Target, thymidine kinase: MAQLYFYYSAMNAGKSTSLLQSSYNYRERGMNTLVMTASIDDRYGKGKVASRIGIESDAQVFSSHDNLIEMITAAHQENHLSCVLVDECQFLSKEQVKQLTYIVDKIDIPVLCYGLRTDFQGELFSGSHYLLAWADKLVELKTICHCGRKANMVVRLDGEGKVMREGEQVAIGGNESYESVCRKHFREFIWD

Starting binder: QSEIIKEILDILDEIQDILEEIIEEIIEEAEGNPEYVDEYQEIIEELQEIQITLMQIMEILRRQ

A model of the two together, with the target as the first chain:
């Protein structure tokens, strides 16, 4: 029986590598996959996104308005899918996470979601909220803080390397970067 | 047939537990040696690639 997976990390780069590894594992066995990614995360631009996941030439971009059941079933009818991989899954809407459960439960296709758990202010993303609640498997992709402790949180750095306390949950087109930190350092940076 | 798959899945699950324990030991070592965090992070990433591969194999076997 198919399952819904949420692979979460405090670091963006590690999640993309893990997604590509998962897709490669299926494709190496002759199994077809569909890679999907959110359109609203354009920090690297569409060209850079293509080069980062360019191994998967068939990656589909989605927005919060897209019907994922329609997109996935159309792809499945064209070429049988053994797995669906969803990058930037933190940006899924509640309805879209529910649609992914339909794909798992009714169409019987495994769905592997990769993304962040919380934003740079410690707040849950919409997709992460419902994936934590509804996924069959929760998989932590571990990373470590600069202090050596396990990193559970993420901070956003401005172009000068300073920690940002305020801002939009989604930064589009900025010079911001992200760093994984333990909750102790996150508190020092964000909560005081 | 089905029983053999269950036994293989149990073995793979044990291997997953061992990998998890190894990763946790590496994190403890990193805490004691913060100047080598980047090197420890690389090892953790390599071990997690193995974990992910085992999870995909288990998913494929479970659907047999």
């Amino acid at each position: 029986m198919a399952q819904l997976y949420f692979y979460y990390s405090a670091m963006n780069a590690g999640k993309s590598t893990s997604l590509l590894q998962s897709s490669y594992n299926y494709r190496e066995r002759g199994m077809n996959t569909l890679v999907m990614t959110a359109s609203i995360d354009d920090r690297y631009g569409k060209g850079k996104v293509a080069s980062r996941i360019g191994i998967e030439s068939d990656a589909q971009v989605f927005s919060s308005h897209d019907n994922l059941i329609e997109m996935i079933t159309a792809a499945h009818q064209e070429n049988h899918l053994s797995c669906v991989l969803v990058d930037e899954c933190q940006f899924l809407s509640k309805e879209q996470v529910k649609q992914l459960t339909y794909i798992v439960d009714k169409i019987d296709i495994p769905v592997l979601c990769y993304g962040l758990r919380t934003d740079f202010q410690g707040e849950l993303f919409s997709g992460s909220h419902y994936l934590l609640a509804w996924a069959d498997k929760l998989v932590e992709l571990k990373t470590i803080c600069h202090c050596g402790r396990k990193a559970n949180m993420v901070v956003r750095l401005d172009g000068e390397g300073k920690v940002m306390r305020e801002g939009e949950q989604v930064a589009i087109g900025g010079n911001e970067s992200y760093e994984s930190v333990c909750r102790k350092h996150f508190r020092e940076f964000i909560w005081d | 047939q089905s029983e053999i798959i269950k036994e293989i899945l149990d073995i793979l699950d044990e291997i997953q537990d061992i990998l998890e324990e190894i990763i946790e030991e590496i994190i403890e070592e990193a805490e004691g040696n913060p100047e080598y965090v980047d090197e420890y992070q690389e090892i953790i990433e390599e071990l997690q690639e193995i974990q992910i591969t085992l999870m995909q194999i288990m998913e494929i076997l479970r659907r047999q």

The binder is a 64-residue miniprotein with two helices. Helix 1 and the start of helix 2 meet a target loop running from Leu141 to Lys150. The rest of helix 2 lies across a largely aromatic and aliphatic patch that includes target Tyr5, Tyr7, Tyr26, Pro110 and Leu141.

Nothing here is measured: all structures and effects come from a prediction model. Each design alters the baseline, the best binder so far, and its changes are kept only if the prediction improves.

## Design 1: Glu20Leu

Glu20, on helix 1, forms a salt bridge with target Lys142. Predicted binding after the change remains comparable. Leucine only grazes the lysine, so this charge pair seems dispensable.

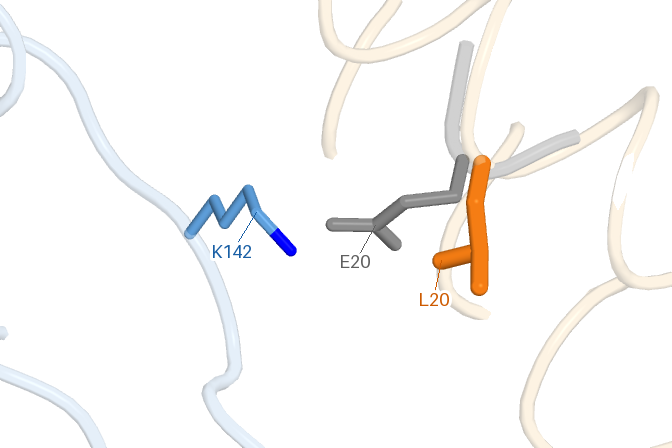
Glu20Leu beside target Lys142, with the old side chain gray, the new one orange and target residues blue. Each close-up shows one of several predicted models, with close polar atoms joined by dashes; the text follows the consensus of the predictions, so the two can differ.

## Design 2: Glu24Ala/Ile57Leu

Glu24 on helix 1 brushes target Lys142, and Ile57 on helix 2 brushes target Arg29. Given these changes, predicted binding stays level. Ala24 has no lasting contact, while Leu57 rests against Arg29. These may simply be small adjustments at the rim.

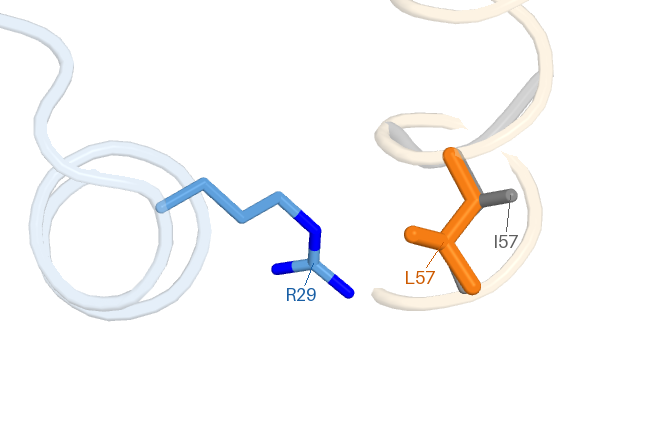
Ile57Leu beside target Arg29.

## Design 3: Glu20Asp/Glu59Leu

Glu20 pairs with target Lys142, while Glu59, late in helix 2, hydrogen-bonds to target Tyr5 and packs against Pro110. The modeled complex suggests no real change in binding. Asp20 loses the salt bridge, Leu59 contacts target Tyr5, Met31, Pro110 and Leu112, and the binder shifts position. Nonpolar gains may offset losses along the target loop.

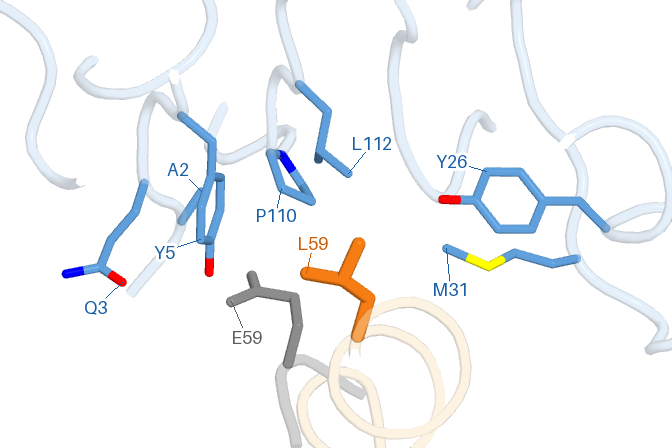
Glu59Leu among target Tyr5, Met31, Pro110 and Leu112.

## Design 4: Glu31Tyr/Arg63Gln

Glu31, ending helix 1, has a backbone hydrogen bond to target Gly148 and a salt bridge to Arg149. Arg63, near the binder's C-terminus, has a salt bridge to target Asp108. With both replaced, the binder is predicted to bind more loosely. Tyr31 keeps the backbone bond and hydrogen-bonds to Arg149, but Gln63 makes only glancing contacts. Losing either charge pair could be responsible.

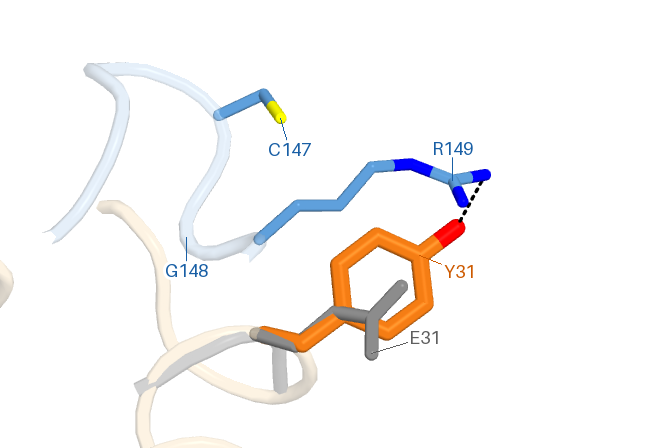
Glu31Tyr near target Gly148 and Arg149.

## Design 5: Met55Glu

Met55, on helix 2, packs against target Tyr7 and Val139. Computed binding after the swap is comparable. Glu55 hydrogen-bonds to target Tyr5, while the binder's Glu59 stops packing on that ring, so the result looks like an even trade.

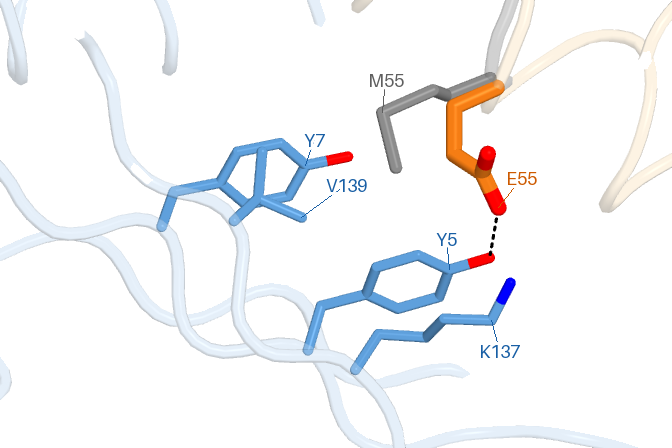
Met55Glu near target Tyr5, Tyr7 and Val139.

## Design 6: Gln48Ala/Glu49Gln

Midway along helix 2, Gln48 lies against target Leu141 and Lys142, hydrogen-bonding to the latter's backbone. Glu49 skims target Thr17 and Gln21. Predicted binding holds level. Ala48 loses steady contact, while Gln49 packs on Thr17 and hydrogen-bonds to target Ser18, possibly compensating.

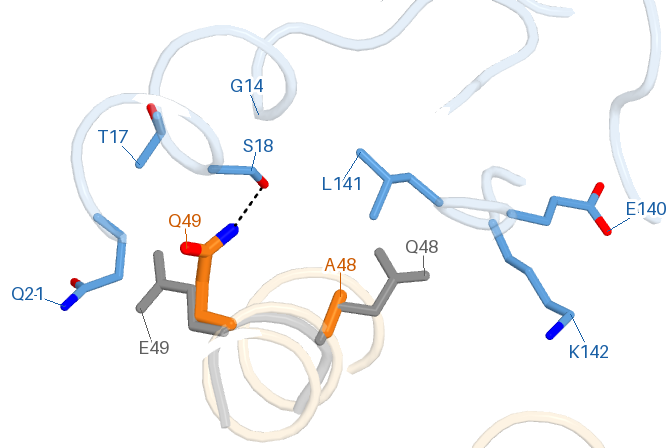
Gln48Ala/Glu49Gln with target Thr17, Ser18, Leu141 and Lys142.

## Design 7: Glu59Thr

Glu59 hydrogen-bonds to target Tyr5 and rests on Pro110. The model suggests that threonine tightens binding, and this becomes the baseline.

Thr59 packs against target Pro110 and Leu112. Elsewhere, binder Glu49 gains a salt bridge with target Lys15, and binder Ile52 and Gln56 reach target Tyr114 and Leu85, although Glu31 loses its salt bridge. A short, uncharged side chain probably lets helix 2 seat better on this greasy patch. The larger leucine gave no predicted gain, though it came with a second change.

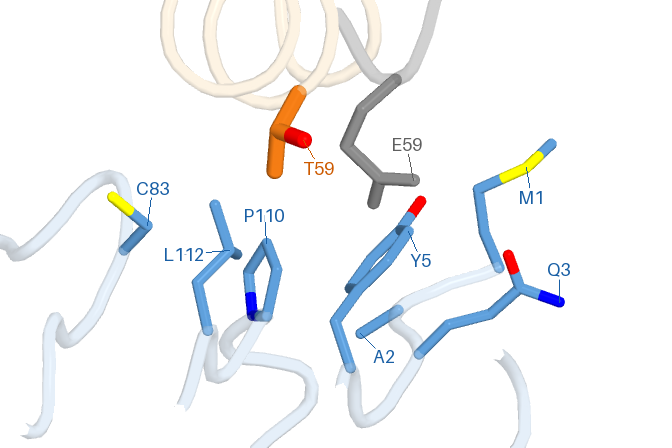
Glu59Thr near target Tyr5, Pro110 and Leu112.

## Design 8: Ile44Arg

Ile44, on helix 2, packs against target Ile144. With arginine there, the binder is expected to bind far more loosely. Arg44 hydrogen-bonds to target Thr143 and the Lys142 backbone, but binder Pro34, Gln41 and Gln48 all lose packing against the loop. A long, charged side chain likely disrupts a snug hydrophobic fit, and the new bonds do not make up for it.

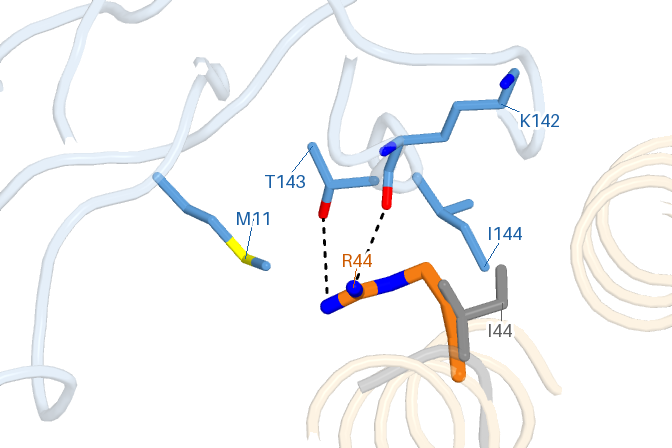
Ile44Arg against target Lys142, Thr143 and Ile144.

## Design 9: Glu31Gln

In this baseline, Glu31 keeps its backbone bond to target Gly148 and packs on Arg149. Predicted binding deteriorates after the change. Gln31 retains the backbone bond but leaves the arginine. Since the shapes are so similar, the negative charge probably helps near this basic stretch, even without a steady salt bridge.

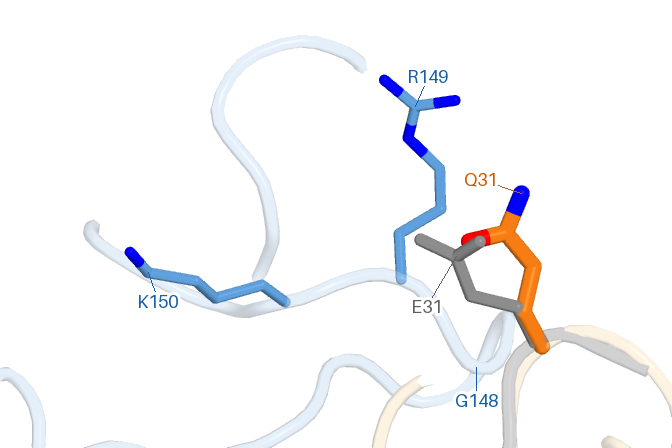
Glu31Gln near target Gly148, Arg149 and Lys150.

## Design 10: Ile23Gly/Gln48Phe

Ile23, on helix 1, only grazes target Lys142, whereas Gln48 packs against it and bonds to its backbone. Modeled binding drops sharply. Phe48 contacts just target Leu141, and binder Glu49 loses its salt bridge. The ring may fit poorly, or glycine may destabilize helix 1; this pair cannot tell us which.

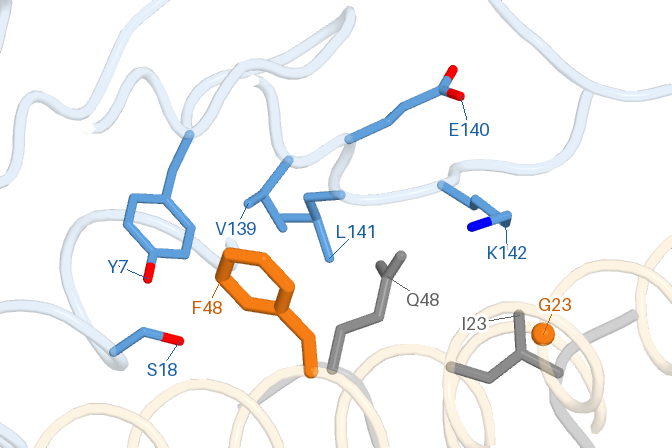
Ile23Gly/Gln48Phe with target Leu141 and Lys142.

## Design 11: Ala30Lys/Ile57Val

Ala30, late in helix 1, sits against target Ile144, and Ile57 now packs on target Tyr26. The modeled complex points to much looser binding. Both new residues make only marginal contact, and the backbone bond to target Gly148 moves from binder Glu31 to Gly32. Lysine may be too large and positive for this loop, though the smaller valine could also contribute.

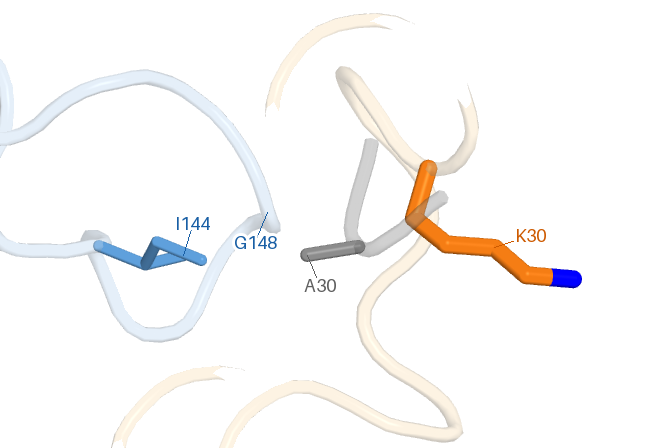
Ala30Lys near target Ile144 and Gly148.

## Design 12: Met55Gln/Gln56Ile

Met55 packs on target Tyr5 and Tyr7. Gln56 hydrogen-bonds to target Tyr26 and Tyr114 and touches Leu85 and Leu112. With both changes, the binder is predicted to bind more tightly, making this the new baseline.

Gln55 keeps both ring contacts and adds a hydrogen bond to Tyr5. Ile56 gives up the hydrogen bonds but still packs on Tyr26 and Leu85. A nonpolar residue plausibly suits that hydrophobic recess, but neither change is tested alone, so the credit belongs to the pair.

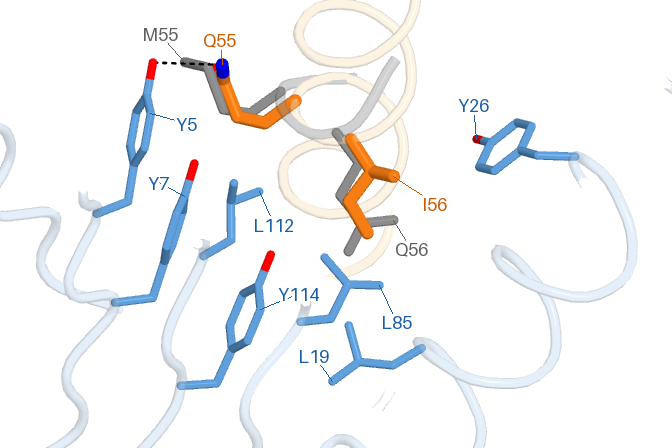
Met55Gln/Gln56Ile among target Tyr5, Tyr7, Tyr26 and Leu85.

## Design 13: Glu31Tyr/Thr59Glu

Glu31 makes its backbone bond to target Gly148, and Thr59 rests on target Pro110. Computed binding deteriorates after these changes. Tyr31 contacts target Arg149 but loses the backbone bond, and Glu59 trades Pro110 for target Tyr5. Binder Glu24 and Glu49 also lose salt bridges. Earlier results at both positions suggest that either change could hurt.

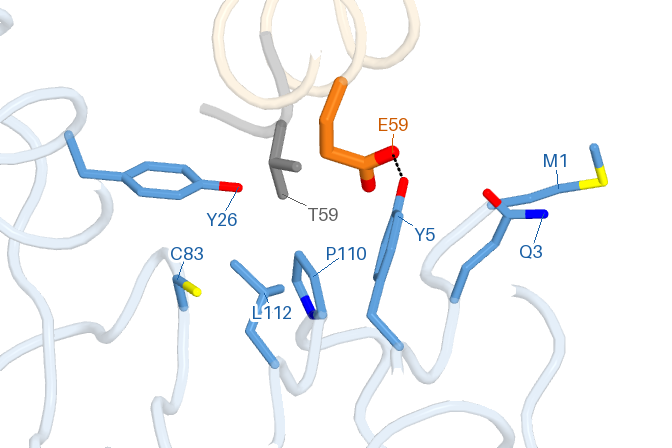
Thr59Glu near target Tyr5 and Pro110.

## Design 14: Gln41Met/Ile60Val

Gln41, early in helix 2, packs on target Thr143 and hydrogen-bonds to the Ile144 backbone. Ile60 touches target Tyr26, Met31 and Ser82. Predicted binding stays level. Val60 keeps the same partners, and Met41 packs on Ile144, perhaps making up for the lost hydrogen bond.

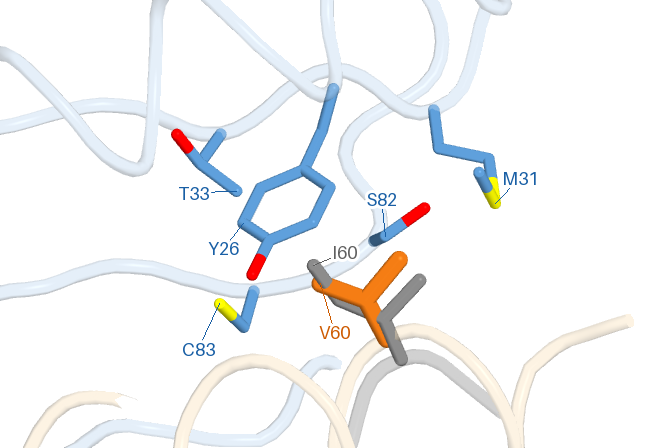
Ile60Val among target Tyr26, Met31 and Ser82.

## Design 15: Tyr40Asp/Gln48Lys

Tyr40, on helix 2, skims target Ile144, while Gln48 lies against target Leu141 and Lys142. The model suggests that this pair greatly loosens binding. Asp40 remains marginal. Lys48 keeps the backbone bond but stops packing on Lys142, and binder Glu49 loses its salt bridge to target Lys15. Repulsion between lysines is plausible, as is damage to the binder's fold from losing Tyr40.

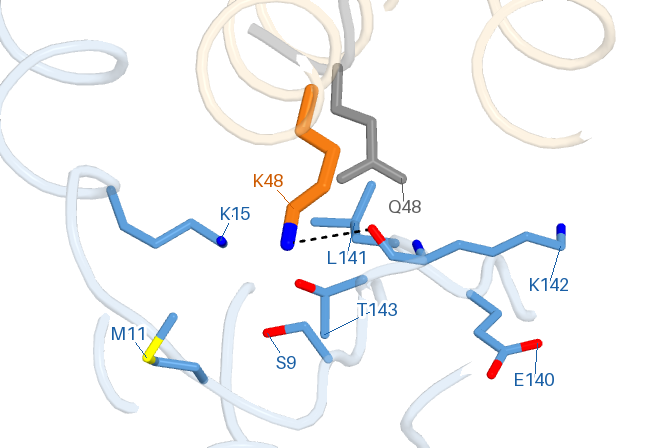
Gln48Lys near target Lys15, Leu141 and Lys142.

## Design 16: Ile27Phe/Glu31Thr

On helix 1, Ile27 packs against target Lys142, and Glu31 bonds to the backbone of target Gly148. With these replaced, the binder is expected to bind more loosely. Phe27 spreads across the loop, but Thr31 loses the backbone bond, and binder Pro34 leaves target Cys147. The broader contact may not offset losing Glu31, or the ring itself may crowd the loop.

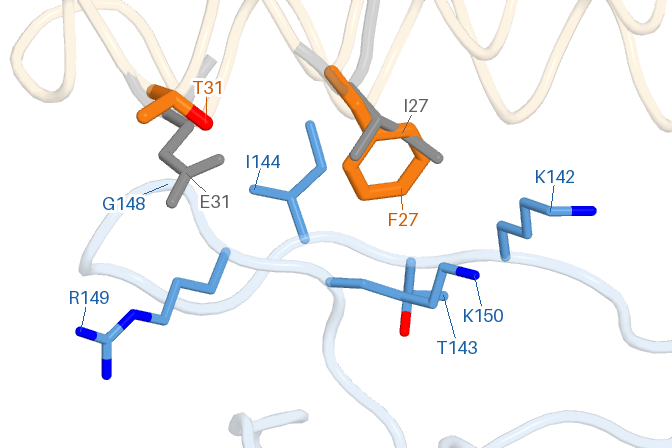
Ile27Phe/Glu31Thr along target Lys142 to Ile144 and Gly148 to Lys150.

## Design 17: Gln55Tyr/Ile57Ser

Gln55 hydrogen-bonds to target Tyr5 and packs on Tyr7, while Ile57 packs on target Tyr26. Predicted binding deteriorates after the changes. Tyr55 leaves Tyr5 and contacts Tyr7 and target Val139, and Ser57 replaces packing with a hydrogen bond to Tyr26. Either lost contact could explain the decline.

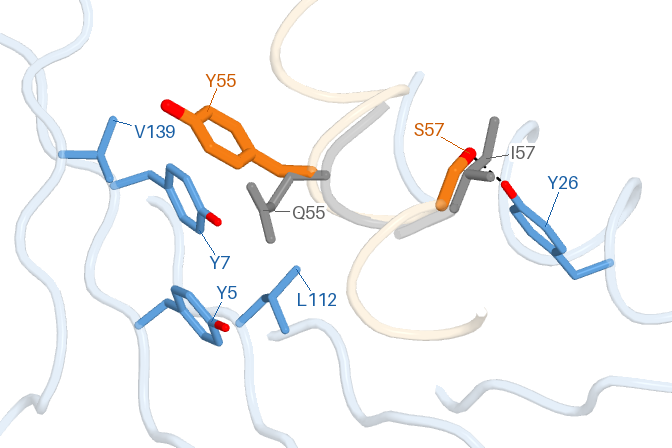
Gln55Tyr/Ile57Ser with target Tyr5, Tyr7, Tyr26 and Val139.

## What this target wants

The best predicted binder is design 12, which carries Met55Gln/Gln56Ile/Glu59Thr: QSEIIKEILDILDEIQDILEEIIEEIIEEAEGNPEYVDEYQEIIEELQEIQITLQIIMTILRRQ

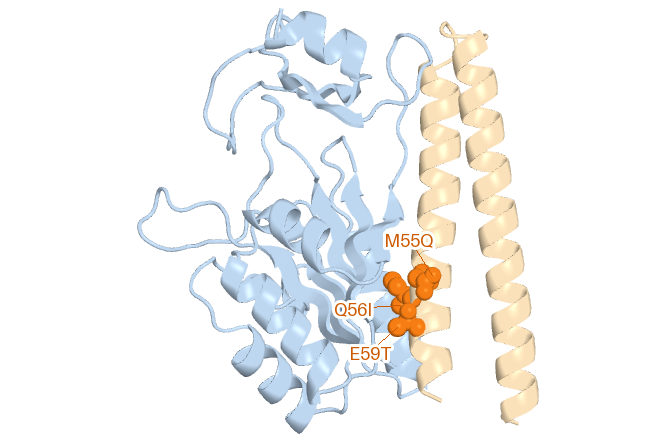
The final complex, with the target pale blue, the binder pale orange and the changed side chains as orange spheres.

On the target's aromatic patch, the predictions favor a short, uncharged threonine at binder position 59, beside target Pro110. They also favor glutamine at 55, bonding to target Tyr5, paired with isoleucine at 56, against target Tyr26 and Leu85. Binder Ile52, Ile57 and Ile60 supply further nonpolar packing, and Glu49 pairs with target Lys15.

At the target loop, the predictions favor keeping hydrophobic Ile44 against target Ile144 and acidic Glu31 near target Arg149. Small Ala30 and neutral Gln48 are sensible to keep too, though that evidence comes from paired changes. Binder positions 20, 41 and 60 tolerate the substitutions tried.

Avoid adding positive charge along this already basic loop: every design that does so is predicted to bind far worse. Be wary as well of new aromatic rings and of glycine within a helix, which appear only in paired changes predicted to weaken binding. Extra hydrogen bonds or broader contact do not by themselves improve the prediction.